The target is a DUF1311 domain-containing protein from Kingella.

Target sequence: MKKRATIALVFALIAGSAQANTPAAESEYDPRDYPKMTQCFNAAEQANNGILADFDAQDCYQDEISRQEKRMNAALAKLNARKPAQKAQLKREQARWLNKRKADSDKEFEGPATNGYGVMLKMTADRADALEKRLAR

Starting nanobody, numbered sequentially rather than by an antibody scheme: QVQLQESGGGLVQAGGSLRLSCAASGSISDDAYVTWYRQAPGKQREWVATMLTDGRGSYASSVEGRFTLSRDNAKNTVYLQMNSLKPEDTAVYYCNLFQGSKSYWGQGTQVTVSS

Co-folded model of the target and the binder:
Amino acid sequence: MKKRATIALVFALIAGSAQANTPAAESEYDPRDYPKMTQCFNAAEQANNGILADFDAQDCYQDEISRQEKRMNAALAKLNARKPAQKAQLKREQARWLNKRKADSDKEFEGPATNGYGVMLKMTADRADALEKRLAR
Amino acid sequence: QVQLQESGGGLVQAGGSLRLSCAASGSISDDAYVTWYRQAPGKQREWVATMLTDGRGSYASSVEGRFTLSRDNAKNTVYLQMNSLKPEDTAVYYCNLFQGSKSYWGQGTQVTVSS
């Protein structure tokens, strides 16, 4: 099935692919990185005759974003406890990161809604990873 | 905990207008996404429009040019102005609010467009 024209044009220009894209679940996503979201997509697709509807994909993305935000916030709390003198700096860093996530996500929401959630998810997971690495040092 | 309530649905003749409201029980953050979906009888729920955080709307091709999103932060409400309504627009309309990494849904409001 062809992807929506806006998705296909954007991805073809950026990635060089002629394929129409489903809501960005597949193009922004490695199943190994998000096993619970993968399970959510598979369950929704099976319940809907092999079709992953935009509505169901949105819920799956939103649930995973929530999980990654919890990871990020827990790492922030531990960093604040370990280095209280740097708390104001970390707050400023986090505010700048949130503004960038908002801007990058809004750009992708100009197409299918799941593209925006896909960017939001990846940025949040990457931030959680970075903060956890700072804790492990 | 935010609760959403849609309102403004009803029966209208083709070519008419309705304004739907999605009212939140608390403030809608400036980085929230508000999305409208609709479900016609016997069909899957489909995306209609998304209010971007910068206040612009993104619209499905079937409604672009006819539907307009707007936001009143003092009333914690997002509006969907629906003009030039067609019988194909008949559906239950749902709003979704995504903020603080949580998803909130209203219970829906019926829009019926008679020919």
């Amino acid at each position: 099935m062809k992807k929506r024209a806006t998705i296909a044009l954007v991805f073809a220009l950026i990635a060089g692919s002629a394929q129409a894209n489903t809501p960005a679940a597949e193009s922004e996503y490695d199943p190994r990185d998000y096993p619970k979201m993968t399970q959510c997509f598979n369950a929704a697709e099976q319940a809907n005759n092999g079709i992953l509807a935009d509505f169901d994909a949105q819920d799956c993305y939103q649930d995973e974003i929530s999980r990654q935000e919890k990871r990020m916030n827990a790492a922030l709390a531990k960093l604040n406890a370990r280095k209280p003198a740097q708390k104001a700096q970390l707050k400023r860093e986090q505010a700048r990161w949130l503004n960038k996530r908002k801007a990058d996500s809004d750009k992708e929401f100009e197409g299918p809604a799941t593209n925006g959630y896909g960017v939001m998810l990846k940025m949040t997971a990457d931030r959680a990873d970075a903060l956890e690495k700072r804790l492990a040092r | 905990q935010v609760q959403l309530q849609e309102s403004g649905g009803g029966l209208v003749q083709a070519g008419g207008s309705l304004r739907l409201s999605c009212a939140a029980s608390g403030s809608i953050s400036d980085d929230a996404y508000v999305t409208w979906y609709r479900q016609a009888p016997g069909k899957q729920r489909e995306w209609v429009a998304t209010m971007l955080t910068d206040g612009r709307g993104s619209y499905a091709s079937s409604v672009e040019g006819r539907f307009t999103l707007s936001r009143d932060n003092a009333k914690n409400t997002v509006y969907l102005q629906m003009n030039s309504l067609k019988p194909e627009d008949t559906a239950v309309y749902y709003c979704n609010l995504f903020q603080g990494s949580k998803s909130y849904w209203g219970q829906g409001t019926q829009v019926t467009v008679s020919s």

All structures here are modeled, so every effect on binding is a prediction, not a measurement.

The first variant is D31N, in the nanobody's CDR1, where the aspartate only grazes the target's K102. It ranks about the same as the starting design, which remains the incumbent. N31 does form a hydrogen bond to K102, but trading a loosely placed charge for a neutral hydrogen bond appears to be an even exchange.

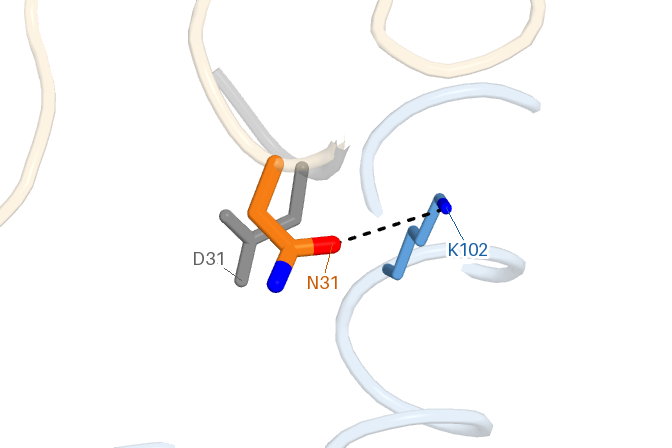
D31N beside the target's K102, with the old side chain in gray, the new one in orange and target residues in blue. Throughout, dashed lines are the polar contacts of just the one model drawn; the description keeps to bonds found in a majority of the models.

F98Q changes a CDR3 phenylalanine that packs against the target's Q62, I65, Y117 and M120. The variant ranks far worse. It yields no reliable bound structure, so there are no new contacts to inspect. A polar amide is probably a poor substitute for a ring on this largely hydrophobic patch.

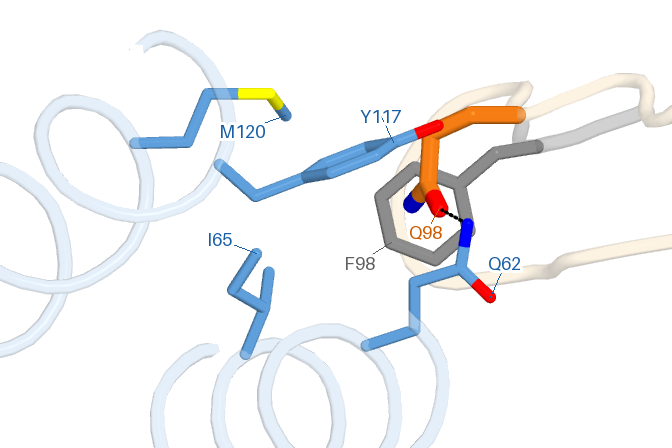
F98Q with the target's Q62, I65, Y117 and M120.

F98M replaces the same ring with a flexible, nonpolar side chain. This mutation is predicted to be very harmful, and again the binding mode is uncertain. Hydrophobicity alone seems insufficient, which suggests that the flat, rigid shape of phenylalanine matters too.

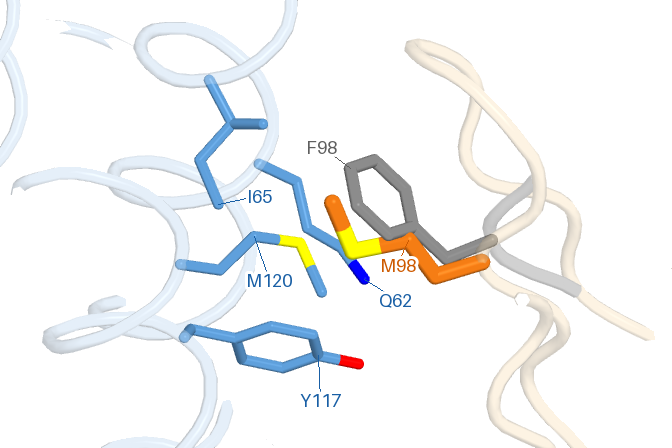
F98M amid target residues Q62, I65, Y117 and M120.

Further along CDR3 comes S101W. The serine rests against the target's S66 and E69, hydrogen bonding to E69 and, through its backbone, to S66. Tryptophan ranks worse. It still hydrogen bonds to E69 and extends the packing to the target's I65 and R101, but the backbone bond to S66 is gone. Making room for the indole may pull the loop out of position, at a cost the extra contact does not repay.

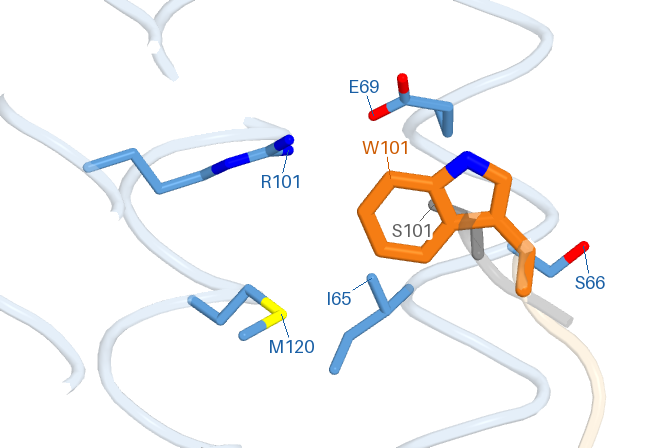
S101W near the target's I65, S66, E69, R101 and M120.

N96L, also in CDR3, swaps out an asparagine that hydrogen bonds to the target's Q58 and Q62. The prediction is that this is harmful, and the complex cannot be modeled with confidence. Leucine is similar in size but cannot donate or accept a side-chain hydrogen bond, so it likely leaves those glutamines short of a partner.

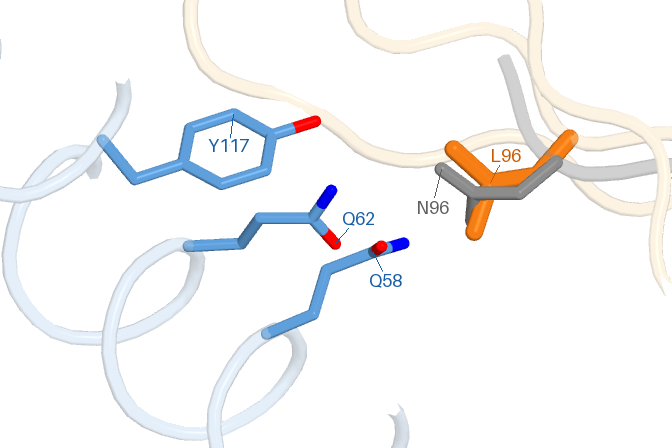
N96L with target residues Q58, Q62 and Y117.

The next mutation is S103Y, at a CDR3 serine that hydrogen bonds to the target's Q62. It ranks far worse than the incumbent, with no dependable docking arrangement. Tyrosine retains a hydroxyl but carries it much farther from the backbone, and the ring may simply not fit.

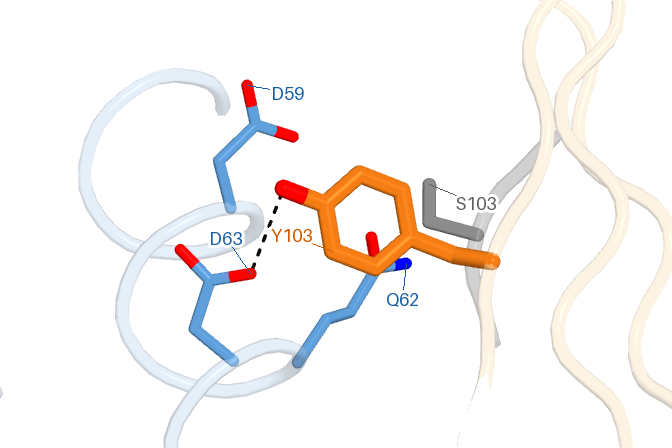
S103Y beside the target's D59, Q62 and D63.

In CDR2, L52N alters a leucine that packs against the target's F109. The mutation is predicted to be harmless, though no improvement, and is not kept. N52 makes only glancing contact with the target's D106 and F109. Elsewhere, the nanobody's T35 gains packing against Q58 while its Y33 stops packing against D106. Either the leucine contributes little or these shifts offset its loss.

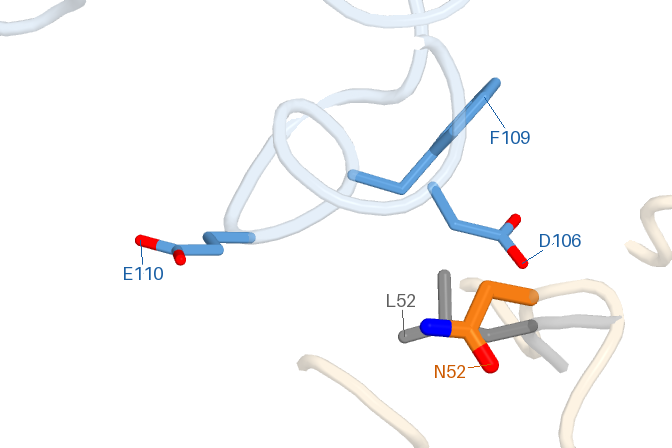
L52N with the target's D106, F109 and E110.

R56K keeps the positive charge of a CDR2 arginine that forms a salt bridge with the target's E110. The ranking is essentially unchanged, so the incumbent stays. K56 has no consistent contact with the target, while the nanobody's Y33 picks up Y117 and its T53 loses packing against K102. The salt bridge looks dispensable, as is often true of ion pairs that compete with water.

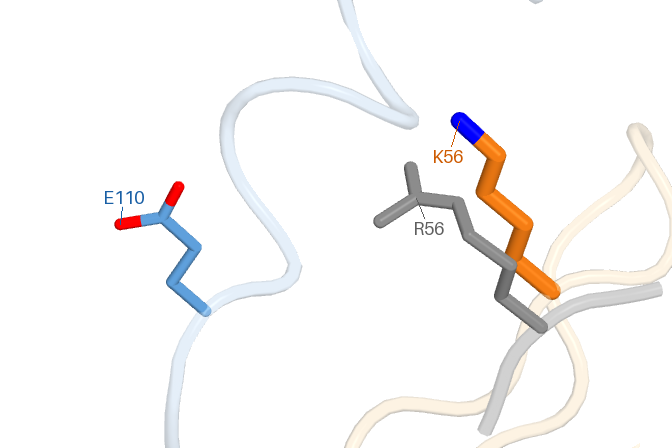
R56K and the target's E110.

Back in CDR1, Y33V shrinks a tyrosine that hydrogen bonds to the target's D106 and packs against D106, F109 and M120. This variant ranks better and becomes the incumbent. Valine keeps only the F109 contact, but other nanobody residues gain: D30 forms a salt bridge with K102, L52 packs against D106, and the backbone of the nanobody's D54 hydrogen bonds to D106. A plausible reading is that the tyrosine, for all its contacts, holds CDR1 and CDR2 slightly away from the target helix.

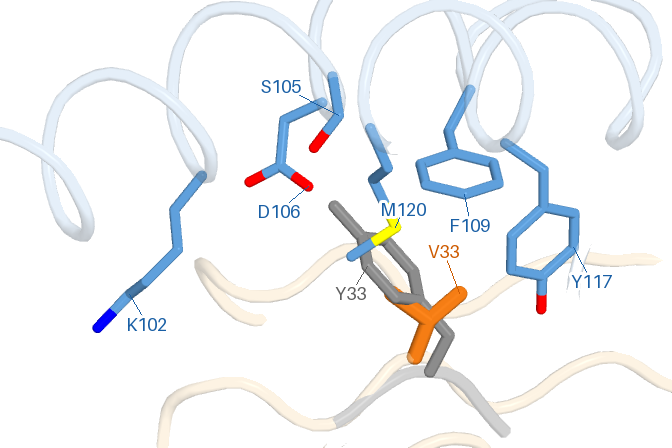
Y33V among the target's K102, S105, D106, F109, Y117 and M120.

With V33 in place, F98D puts a carboxylate where the phenylalanine meets the target's Q62, I65, Y117 and M120. It ranks far worse, and no trustworthy complex emerges. Aspartate is too short to cover that surface, and burying its charge beside isoleucine and methionine would likely be costly.

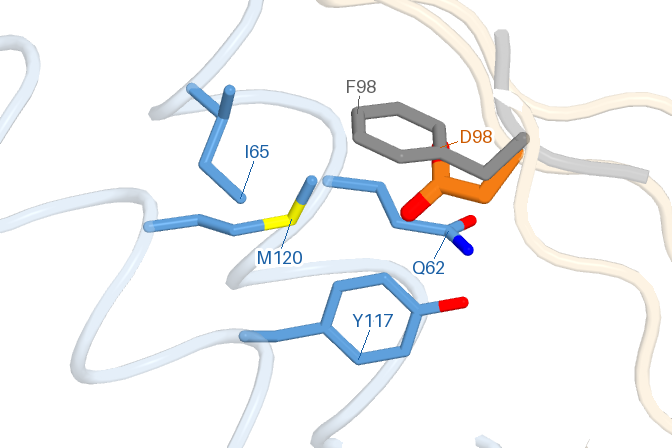
F98D, overlaid on the earlier design's pose, with the target's Q62, I65, Y117 and M120.

S103I revisits the CDR3 serine, which in this incumbent both packs against and hydrogen bonds to the target's Q62. Isoleucine is predicted to be very harmful here, and the nanobody's placement becomes uncertain. The branched side chain adds bulk and removes the hydroxyl. Together with the tyrosine result, this points to a tight, polar spot, although size and hydrogen bonding cannot be separated.

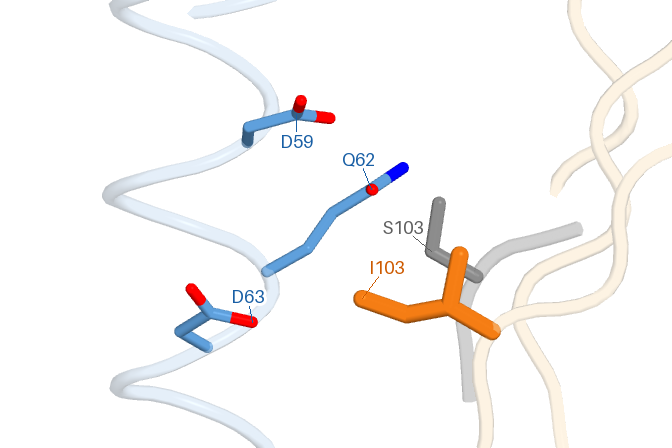
S103I next to target residues D59, Q62 and D63.

V33W places the largest aromatic side chain where valine packs against the target's F109. It ranks worse. W33 hydrogen bonds to the target's D106 and packs against S105, F109 and M120, but the contacts that the nanobody's D30, L52 and D54 gained with valine all disappear. This fits the idea that a large residue at 33 makes its own contacts at its neighbors' expense.

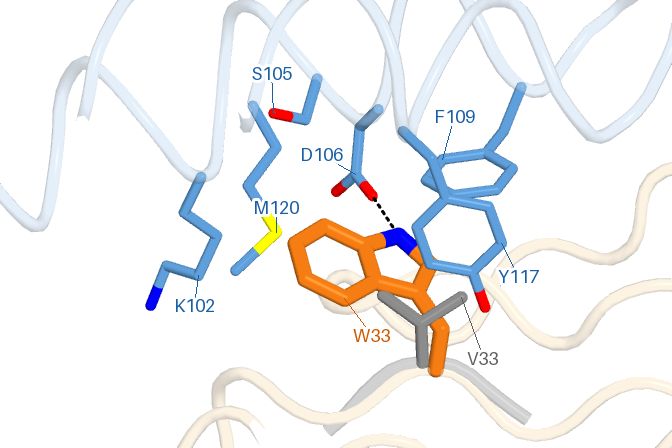
V33W with the target's K102, S105, D106, F109, Y117 and M120.

L52R changes the CDR2 leucine that now lies against the target's D106 and F109. The mutation is predicted to be helpful, and the new incumbent carries both V33 and R52. Arginine preserves the packing, adds a hydrogen bond to the backbone of D106 and forms a salt bridge with E110, which the nanobody's R56 gives up. Framework residue W47 also comes to rest on the target's G111 and P112. Arginine probably suits this site because its long stem can stand in for leucine while its charged tip meets an acidic surface. Asparagine, tried earlier alongside Y33, has neither that reach nor that charge.

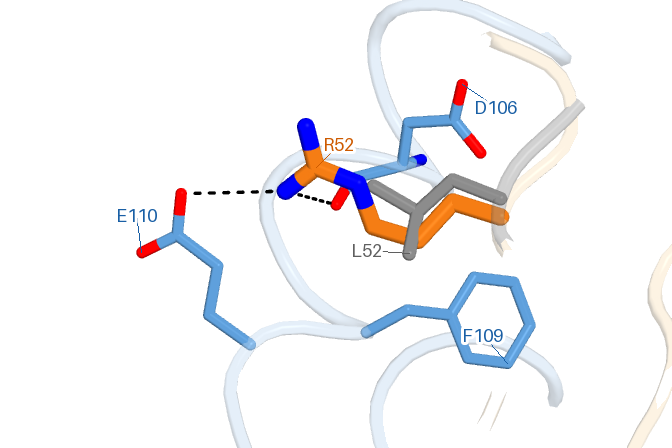
L52R beside the target's D106, F109 and E110.

V33Y restores the original tyrosine in the presence of R52, replacing a valine that now contacts the target's F109 and Y117. The variant ranks far worse. Y33 regains its hydrogen bond to D106 and packs against D106, F109, Y117 and M120. However, the nanobody loses the D30 salt bridge to K102, along with the packing of D31 on K102 and of R52 on D106. The penalty appears larger than the original gain from valine, perhaps because Y33 and R52 compete for room around D106.

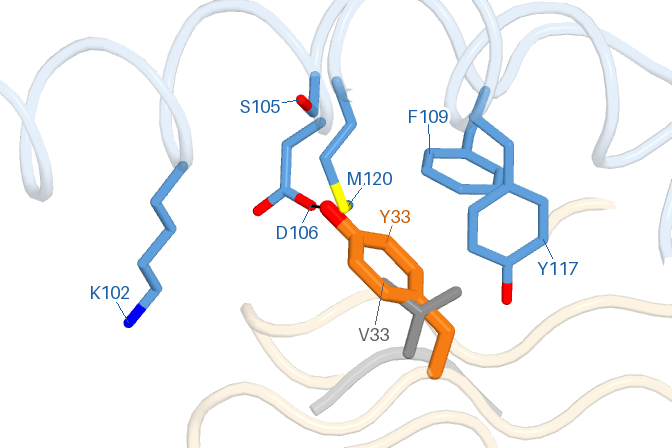
V33Y among target residues K102, S105, D106, F109, Y117 and M120.

G100Q adds a side chain to a CDR3 glycine that hardly reaches the target's E69. It ranks better and joins V33 and R52 in the incumbent. Q100 also only brushes E69, and the one gain is a hydrogen bond from the nanobody's T35 to the target's Q58. The contacts do not really explain the result, though replacing glycine might steady the loop.

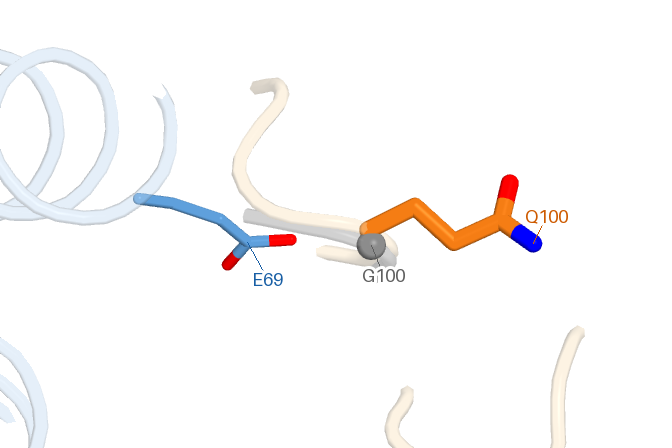
G100Q near the target's E69.

S101R introduces a long, positive side chain at the CDR3 serine that packs against the target's E69 and hydrogen bonds to both E69 and S66. Despite the nearby negative charge, it is predicted to be very harmful, and the modeling finds no convincing bound arrangement. As with tryptophan, the side chain may be too large for the close approach that serine allows.

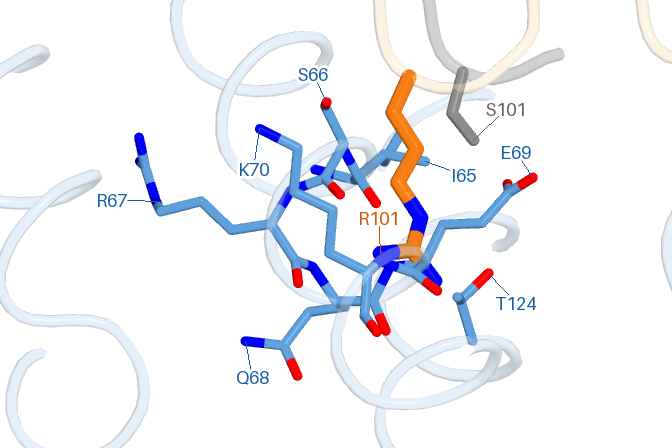
S101R, overlaid on the earlier design's pose, with the target's I65, S66, R67, Q68, E69, K70 and T124.

The best design overall therefore carries Y33V, L52R and G100Q. It ranks far better than the starting nanobody, and its interface is predicted with confidence. In this model R52 still packs against the target's D106 and F109, but its salt bridge and hydrogen bond no longer appear, so those details are less certain.

Final sequence: QVQLQESGGGLVQAGGSLRLSCAASGSISDDAVVTWYRQAPGKQREWVATMRTDGRGSYASSVEGRFTLSRDNAKNTVYLQMNSLKPEDTAVYYCNLFQQSKSYWGQGTQVTVSS

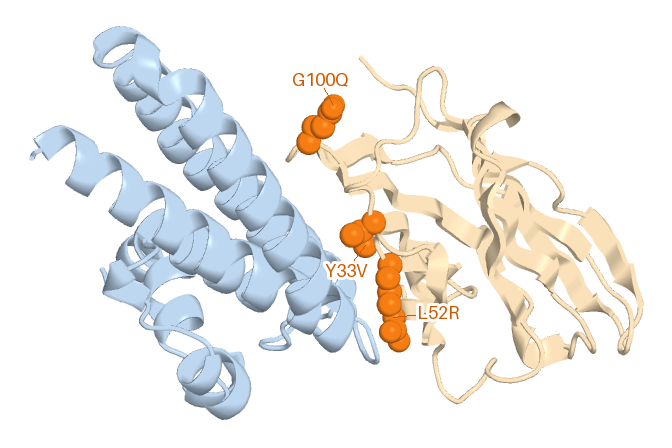
The final complex, with the target in pale blue, the nanobody in pale orange and the side chains that differ from the start as orange spheres.

Along the target helix running from Q58 to E69, the predictions favor a close fit by CDR3. That means phenylalanine at nanobody position 98 against the target's I65, Y117 and M120, asparagine at 96 for Q58 and Q62, and small polar serines at 101 for S66 and E69 and at 103 for Q62. Glutamine is preferred to glycine at 100, for unclear reasons. The nanobody's Y37, R45 and W105 also pack against the target's F55, though no variant tests them.

Around the target's K102, D106 and F109, the predictions favor a compact hydrophobic residue such as valine at nanobody position 33, with arginine at 52. This apparently lets the nanobody's D30 pair with K102 while T53 and D54 hydrogen bond to D106. Positions 31 and 56 tolerate the conservative swaps tried. The changes to avoid are large aromatics at 33, loss of the ring at 98, loss of the polar group at 96, and bulky side chains at 101 or 103, even when they offer more contacts or a complementary charge.